# An antibody Fv against a bacterial Aha1-like domain

W18, a tryptophan on a helix of the target, is the most distinctive residue of this site, and three VL side chains rest against it in the starting design. Nearby lie the target's acidic D22 and D24, while its R28 and R42 supply positive charge. The target is a bacterial Activator of Hsp90 ATPase homologue 1/2-like C-terminal domain-containing protein.

Target sequence: MKISIEAHIEQEIEAVWWAWNDPDCIARWNAASSDWHTTGSRVDLVVGGRFCHHMAAKDGSAGFDFTGTFTRVEAPTRLSFVMDDGREVDVQFASEPGGTWVQETFDAETSHTPAQQQAGWQGILDNFKRYVEAAG

Starting Fv: VH: QVQLVQSGAEVKKPGSSVKVSCKASGPSFTNNYIHWVRQAPGQGLEWIGRIFPGDDETNYNQKFKGRATITADKSTSTAYMELSSLRSEDTAVYYCARGYIKRISSLSYWGQGTLVTVSS VL: QIQLTQSPSSLSASVGDRVTITCSASSSFGTLYWYQQKPGKAPKAWIYYASMLESGVPSRFSGSGSGTDYTLTISSLQPEDFATYYCQQNDGGLVTFGGGTKVEIK

Computed backbone of the complex, before any changes:
């Protein structure tokens, strides 16, 4: 089962692309809520390259690694990867009037409802939007 | 455009401290990392640490942890690096540098450098 | 923390030569950046994400590699290319520079 989320970001496509993939940017925006943050990011942005983002609760109560392998890297329009649990993610970027459209489509997991997953991933995408628009 | 203007050259005695300033002009001071990098005469680049002025989060090269303190003043758009317990091997040009949203981990903007000389 | 080993530490070359500089990382989870520095000046960002040229960098420069092994190549060396080149990685917010490669006139 696949879930899609999207955003319109008031920034040019190359700024959106590199903010999506830069480890220092990821560390700033990759959280769904103010209670969480990403404390370390590594990205090898090539087909077959790996990424690792350590996501943690700010109070220290929980943490996990978000890890995977890139399967498609077509700067600045298309990015695909497979997570270490086998779930696939596809990200598309397109220039449009006033900014960049981003769509993210991912395989659902079974431990949360589709609505919960959509809300969590959309929250992270919305935080990305706020970060990129404020930084530029 | 971003410009980084550093404080002037300093001569220090062993055992003292130095505090170098880096005033940023242009947008987005609070939303970009400021890095400190030094270069001893005839030597390579050595990263000291960085700060995110928006929340004062810092990361340090382990070599300098305990001796280097990096701070930022949002009201003046100025970052500072203080190095304590100075030794002659701390003689170097000290640079501040900043990323850019399209390549934030690439140090796109550099200050002019501050020569710190440690001699007895 | 990542260690970066650049080779060679220096080289002498003539205008028109093809020059290749290598950078080897101790860890495969970084992206790589290149800087050019001329004497008495601050470094300039040159190549980002291993292969992307900074604005204004001549097309005779190229970068390649992934994982632990990276190269910077100058296809036909020009007088303005004599400088020291540094590689750099960012590992979870910890930055490391390579030792540098000085490119000199033969």
């Amino acid at each position: 089962m696949k879930i899609s989320i999207e955003a319109h970001i008031e920034q040019e496509i190359e700024a959106v692309w590199w903010a999506w993939n830069d480890p220092d940017c990821i560390a700033r925006w990759n959280a769904a809520s103010s209670d969480w943050h990403t404390t370390g990011s590594r990205v090898d942005l090539v087909v077959g390259g790996r990424f690792c983002h350590h996501m943690a609760a700010k109070d220290g109560s929980a943490g996990f690694d978000f890890t995977g392998t890139f399967t498609r890297v077509e700067a600045p329009t298309r990015l695909s990867f497979v997570m270490d649990d086998g779930r696939e993610v596809d990200v598309q970027f397109a220039s449009e009037p006033g900014g960049t459209w981003v769509q993210e489509t991912f395989d659902a997991e079974t431990s949360h409802t589709p609505a919960q997953q959509q809300a969590g991933w959309q929250g992270i995408l919305d935080n990305f939007k706020r970060y990129v628009e404020a930084a530029g | 455009q971003v410009q980084l203007v550093q404080s002037g050259a300093e001569v220090k005695k062993p055992g003292s401290s130095v505090k170098v300033s880096c005033k940023a002009s242009g947008p987005s001071f609070t939303n970009n990392y400021i890095h400190w990098v030094r270069q001893a005469p005839g030597q390579g680049l050595e990263w000291i640490g960085r700060i995110f002025p928006g929340d004062d989060e810092t990361n340090y090269n382990q070599k300098f942890k305990g001796r280097a303190t990096i701070t930022a003043d949002k009201s003046t758009s100025t970052a500072y690096m203080e190095l304590s317990s100075l030794r002659s091997e701390d003689t170097a040009v000290y640079y501040c540098a900043r990323g850019y949203i399209k390549r934030i981990s690439s140090l796109s903007y550099w200050g002019q450098g501050t020569l710190v000389t440690v001699s007895s | 923390q990542i260690q970066l080993t650049q080779s060679p530490s220096s080289l002498s070359a003539s205008v028109g030569d093809r020059v290749t500089i290598t950078c080897s990382a101790s860890s495969s989870f970084g992206t790589l950046y290149w800087y050019q520095q001329k004497p008495g000046k601050a470094p300039k960002a040159w190549i980002y994400y291993a292969s992307m040229l900074e604005s204004g960098v001549p097309s005779r420069f190229s970068g390649s590699g992934s994982g632990t092994d990276y190269t910077l190549t100058i296809s036909s060396l020009q007088p303005e290319d004599f400088a020291t080149y540094y590689c750099q990685q960012n590992d979870g917010g910890l930055v490391t520079f390579g030792g540098g490669t000085k490119v000199e006139i033969k």

All structures and changes in binding described here come from computation, not experiment. Binder residues are marked VH or VL, and unmarked residues belong to the target. Numbering runs sequentially along each chain, without an antibody scheme.

## The helix carrying A15 and W18

The first variant substitutes K to D at VH position 102 in CDR-H3, where the lysine forms a salt bridge with E12 and lies against A15. This is predicted to be strongly deleterious relative to the start. The variant cannot be placed reliably, but a plausible cause is that an attraction to E12 becomes a repulsion.

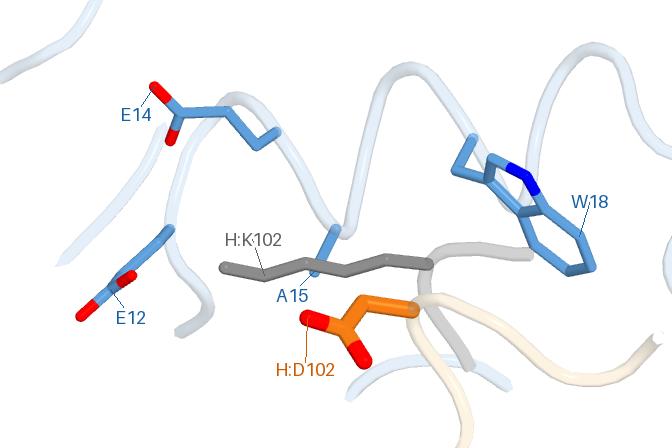
K to D at VH 102 near E12, E14, A15 and W18, with the old side chain gray, the new one orange and target residues blue. The close-ups each come from a single predicted structure, whose polar contacts are dashed; the text goes by what most predictions agree on, which may be fewer bonds.

Next comes M to Y at VL position 52, a CDR-L2 residue touching W18. The calculation strongly favors it, making this the best design so far. The tyrosine also meets W18, while VL T31 gains contact with P23 and VL S66 leaves V46. A flat, rigid ring probably complements the indole better than flexible methionine does.

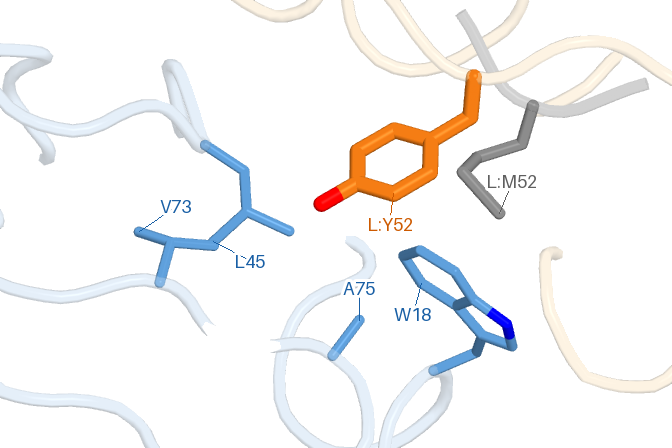
M to Y at VL 52, with W18, L45, V73 and A75.

With that tyrosine retained, a variant combines R to G at VH position 103 in CDR-H3 with Y to F at VL framework position 48. Both original residues lean on W18. The pair is predicted to destabilize the complex greatly and is dropped. Phenylalanine keeps its contact, but glycine hardly reaches W18. VH I104 also loses its backbone hydrogen bond to D22 and its contact with D24, and VH S105 leaves P23. A loosened CDR-H3 could explain this, although neither substitution is tested alone.

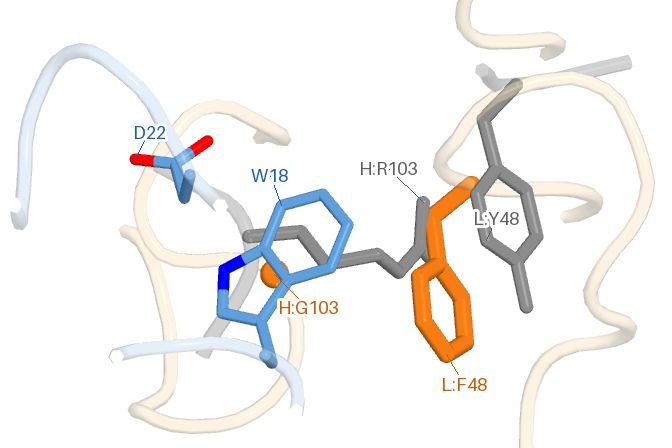
R to G at VH 103 and Y to F at VL 48, with W18 and D22.

## Around D22, D24 and R28

VL Y49 in CDR-L2 sits against W18 and D22 and hydrogen-bonds to the latter. With Y to W at position 49, the Fv is expected to be a weaker binder than the best design so far. Tryptophan additionally reaches N21, P23 and L45, but the bond to D22 disappears, as do the contacts of VL F29 with R50 and F51. Broader coverage apparently does not make up for a well-placed hydroxyl.

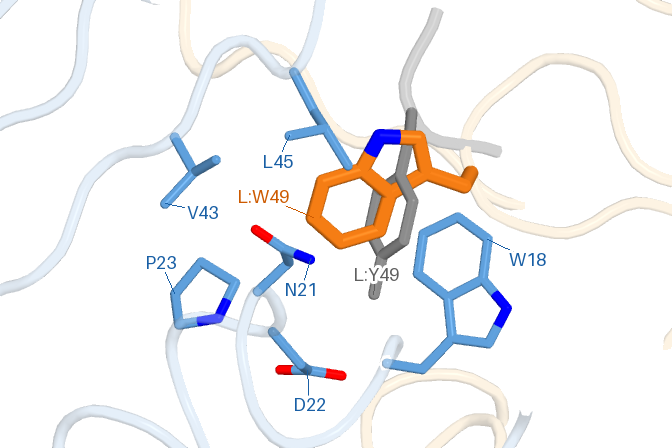
Y to W at VL 49, with W18, N21, D22, P23 and L45.

In CDR-H2, VH D55 forms a salt bridge with R28. The calculation disfavors D to S at position 55, so aspartate stays. Serine only grazes R28, suggesting that the charge matters even though VH E57 pairs with the same arginine.

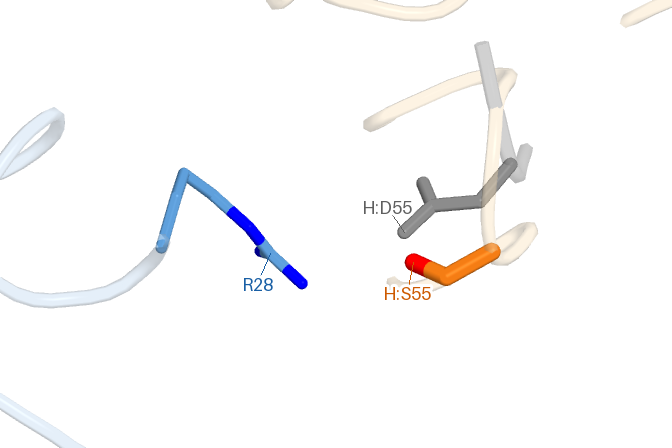
D to S at VH 55, beside R28.

Another variant joins F to Y at VH position 52, which rests on R28, with V to Y at VL position 95, a CDR-L3 residue lacking any steady target contact. The combination is predicted to be beneficial, and both are carried forward. VH Y52 stays on R28, although VH Y33 loses a hydrogen bond to that arginine. VL Y95 now hydrogen-bonds to D24. This new bond is an appealing explanation, but the pair alone cannot assign credit.

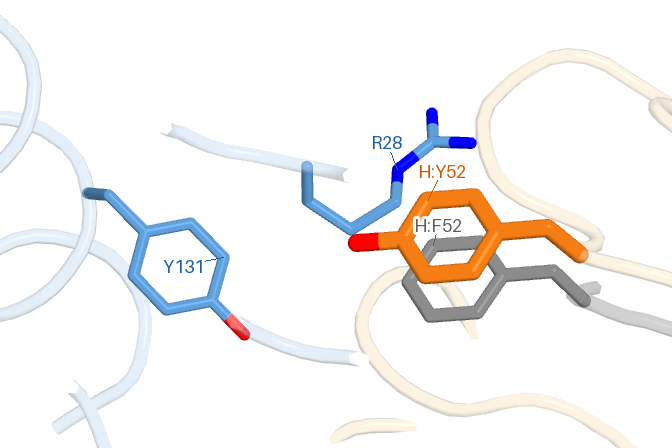
F to Y at VH 52, with R28 and Y131.

## CDR-L1 at the R42 strand and CDR-H3 at the helices

VL G30 in CDR-L1 only skims R42, V43 and D44. G to N at position 30 is predicted to be harmful compared with the best design so far. Asparagine lies against R42 and hydrogen-bonds to the V43 backbone, and CDR-H1 gains contacts with A134 and A135. However, VH R103 leaves W18, VH S105 stops packing against D24, and VL F29 leaves C52. Accommodating the side chain may shift the Fv away from more valuable contacts.

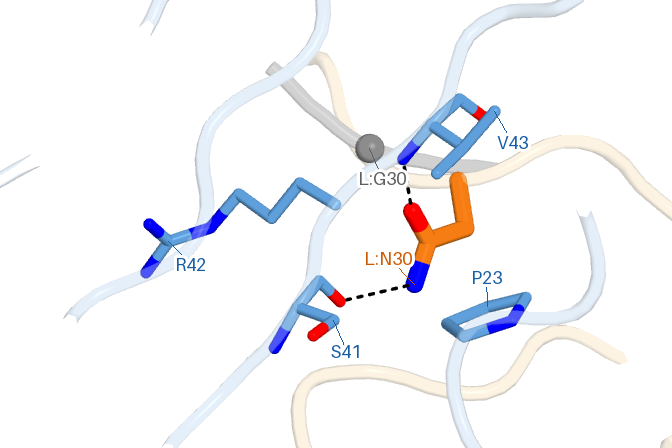
G to N at VL 30, with P23, S41, R42 and V43.

The next pair is I to D at VH position 104 and G to K at VL position 93. The isoleucine touches D24 and C25 and bonds to D22 through its backbone, while the glycine just brushes D24. A weaker binder is expected, and neither substitution is kept. Aspartate preserves the backbone bond and the D24 contact but loses C25, and lysine scarcely engages D24 or T39. A carboxylate beside two target acids is probably costly, though the lysine may contribute too.

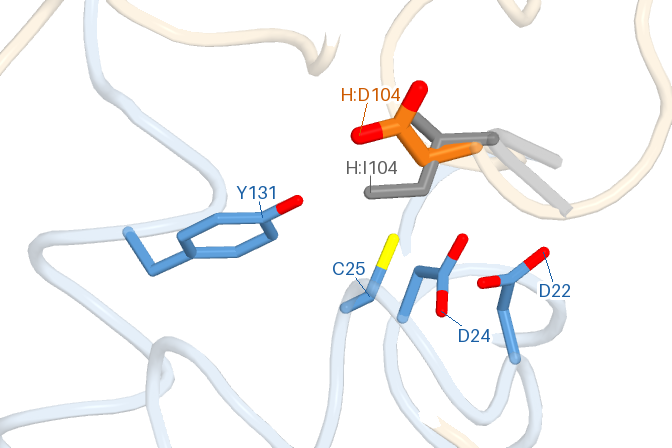
I to D at VH 104, with D22, D24, C25 and Y131.

VL F29 spreads across R42, R50, F51 and C52 on the target's strands. F to D at position 29 is predicted to be severely deleterious. Aspartate makes a salt bridge with R42 but gives up the other three partners, and CDR-H3 loses packing against W18 and D24. One exposed ion pair seems a poor replacement for a ring covering this patch.

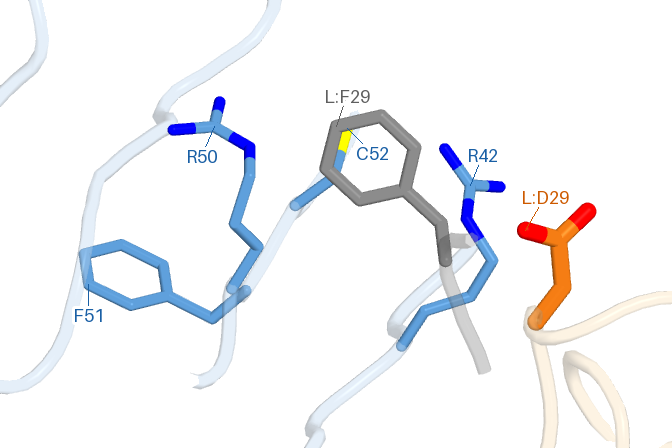
F to D at VL 29, with R42, R50, F51 and C52.

Back in CDR-H3, the substitution is K to Y at VH position 102. In the best design so far, this lysine touches A15 without a steady bridge to E12. The change is predicted to stabilize the complex and is carried forward. Tyrosine keeps the A15 contact, VH S105 gains hydrogen bonds to D24, and VL Y49 reaches L45, while VL T31 leaves P23. Positive charge thus appears dispensable here. Lysine and tyrosine both offer A15 a nonpolar surface, which short, acidic aspartate would struggle to provide.

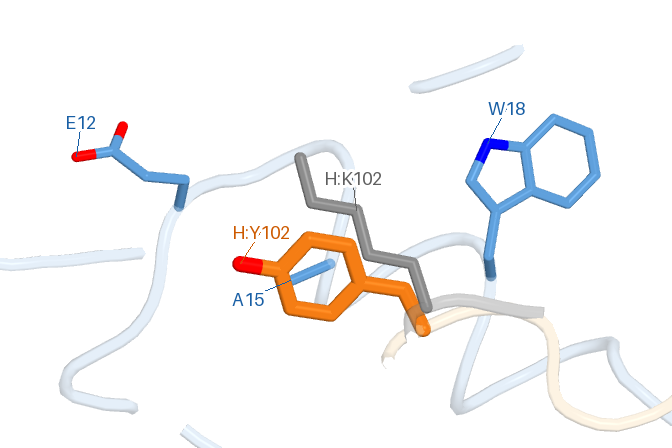
K to Y at VH 102, with E12, A15 and W18.

## VH contacts near R28 and D22

Y to F at VH position 52 removes the hydroxyl from the ring lying on R28. This reversal is predicted to be neutral, and the design keeps tyrosine. Phenylalanine makes the same contact, which suggests that VL Y95 supplies the benefit of the earlier pair.

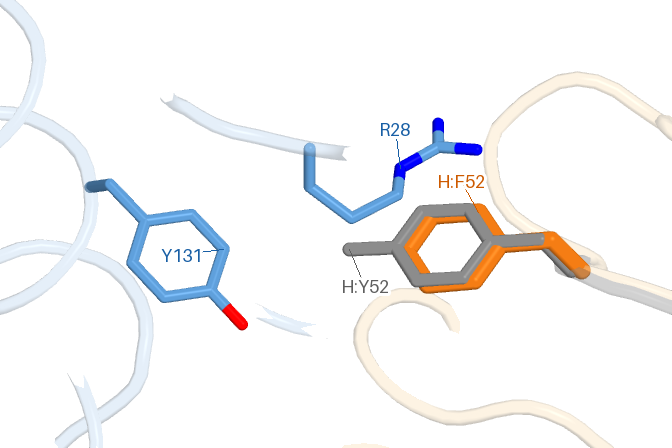
Y to F at VH 52, with R28 and Y131.

VH S106 in CDR-H3 makes only glancing contact with D22. S to G at position 106 is predicted to be harmless but offers no gain, so serine remains. Glycine has no persistent target contact, consistent with a side chain that contributes little.

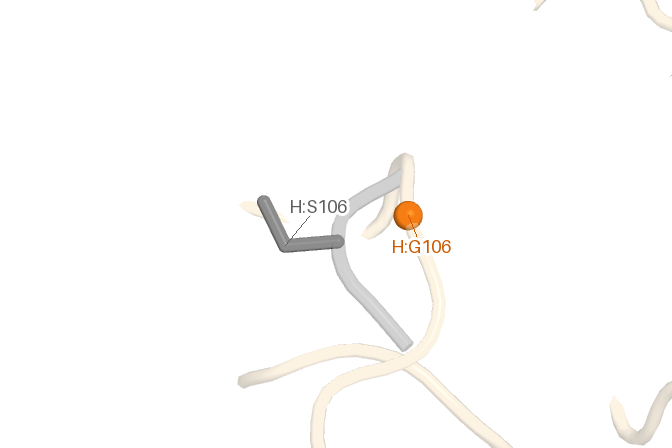
S to G at VH 106, with no target residue near enough to draw.

## VL contacts along S41 to D44

G to P at VL position 30 revisits the glycine skimming R42, V43 and D44. The calculation finds about no difference, and glycine is retained. Proline lightly touches V43, and VL T31 regains P23. Unlike asparagine, it forms no new bond to the strand and may leave the Fv's seating undisturbed.

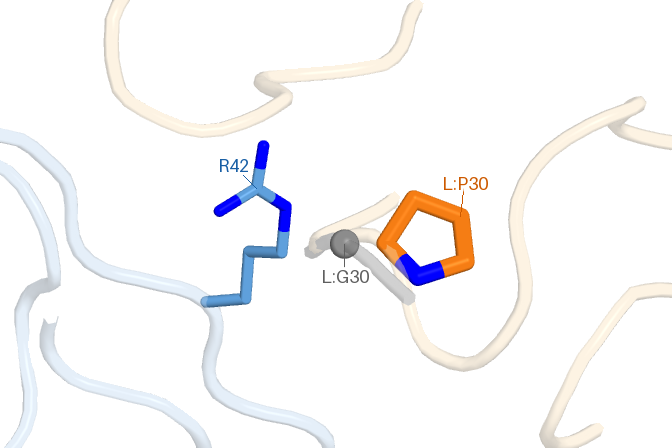
G to P at VL 30, beside R42.

VL G92 in CDR-L3 makes a backbone-to-backbone hydrogen bond with S41. G to T at position 92 is predicted to be very harmful. No dependable model of the complex emerges, so contacts cannot explain the loss. A branched side chain may crowd the strand or resist a backbone shape that glycine adopts easily.

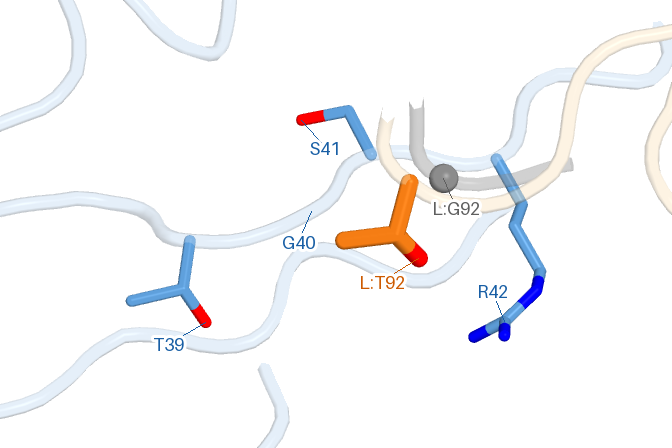
G to T at VL 92, laid onto the earlier design's pose, with T39, G40, S41 and R42.

## What this target wants

The best design overall carries M to Y at VL 52, V to Y at VL 95, F to Y at VH 52 and K to Y at VH 102. It is expected to be a much stronger binder than the start, and its interface is modelled with confidence.

Final Fv: VH: QVQLVQSGAEVKKPGSSVKVSCKASGPSFTNNYIHWVRQAPGQGLEWIGRIYPGDDETNYNQKFKGRATITADKSTSTAYMELSSLRSEDTAVYYCARGYIYRISSLSYWGQGTLVTVSS VL: QIQLTQSPSSLSASVGDRVTITCSASSSFGTLYWYQQKPGKAPKAWIYYASYLESGVPSRFSGSGSGTDYTLTISSLQPEDFATYYCQQNDGGLYTFGGGTKVEIK

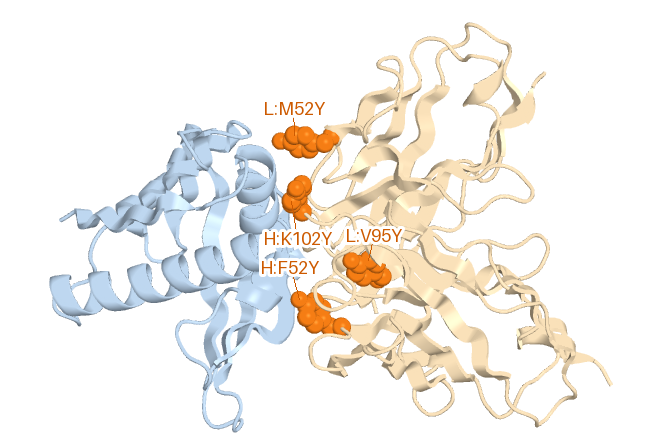
The final complex, with the target pale blue, the binder pale orange and side chains that differ from the start as orange spheres.

The predictions favor aromatic rings along the W18 helix, particularly tyrosines at VL 52 and VH 102, with VH R103 and VL Y48 left in place. At D22 and D24, they favor hydrogen-bond donors such as VL Y49, VL Y95 and VH S105, beside a nonpolar VH I104. R28 is best served by an acid at VH 55 and either phenylalanine or tyrosine at VH 52. The strands call for a ring at VL 29 and glycine at VL 92, while proline at VL 30 is tolerated, as is glycine at VH 106.

The calculations argue against aspartate at VH 102, VL 29 and probably VH 104. They also disfavor tryptophan at VL 49 and asparagine at VL 30, both of which add local contacts at the expense of existing ones.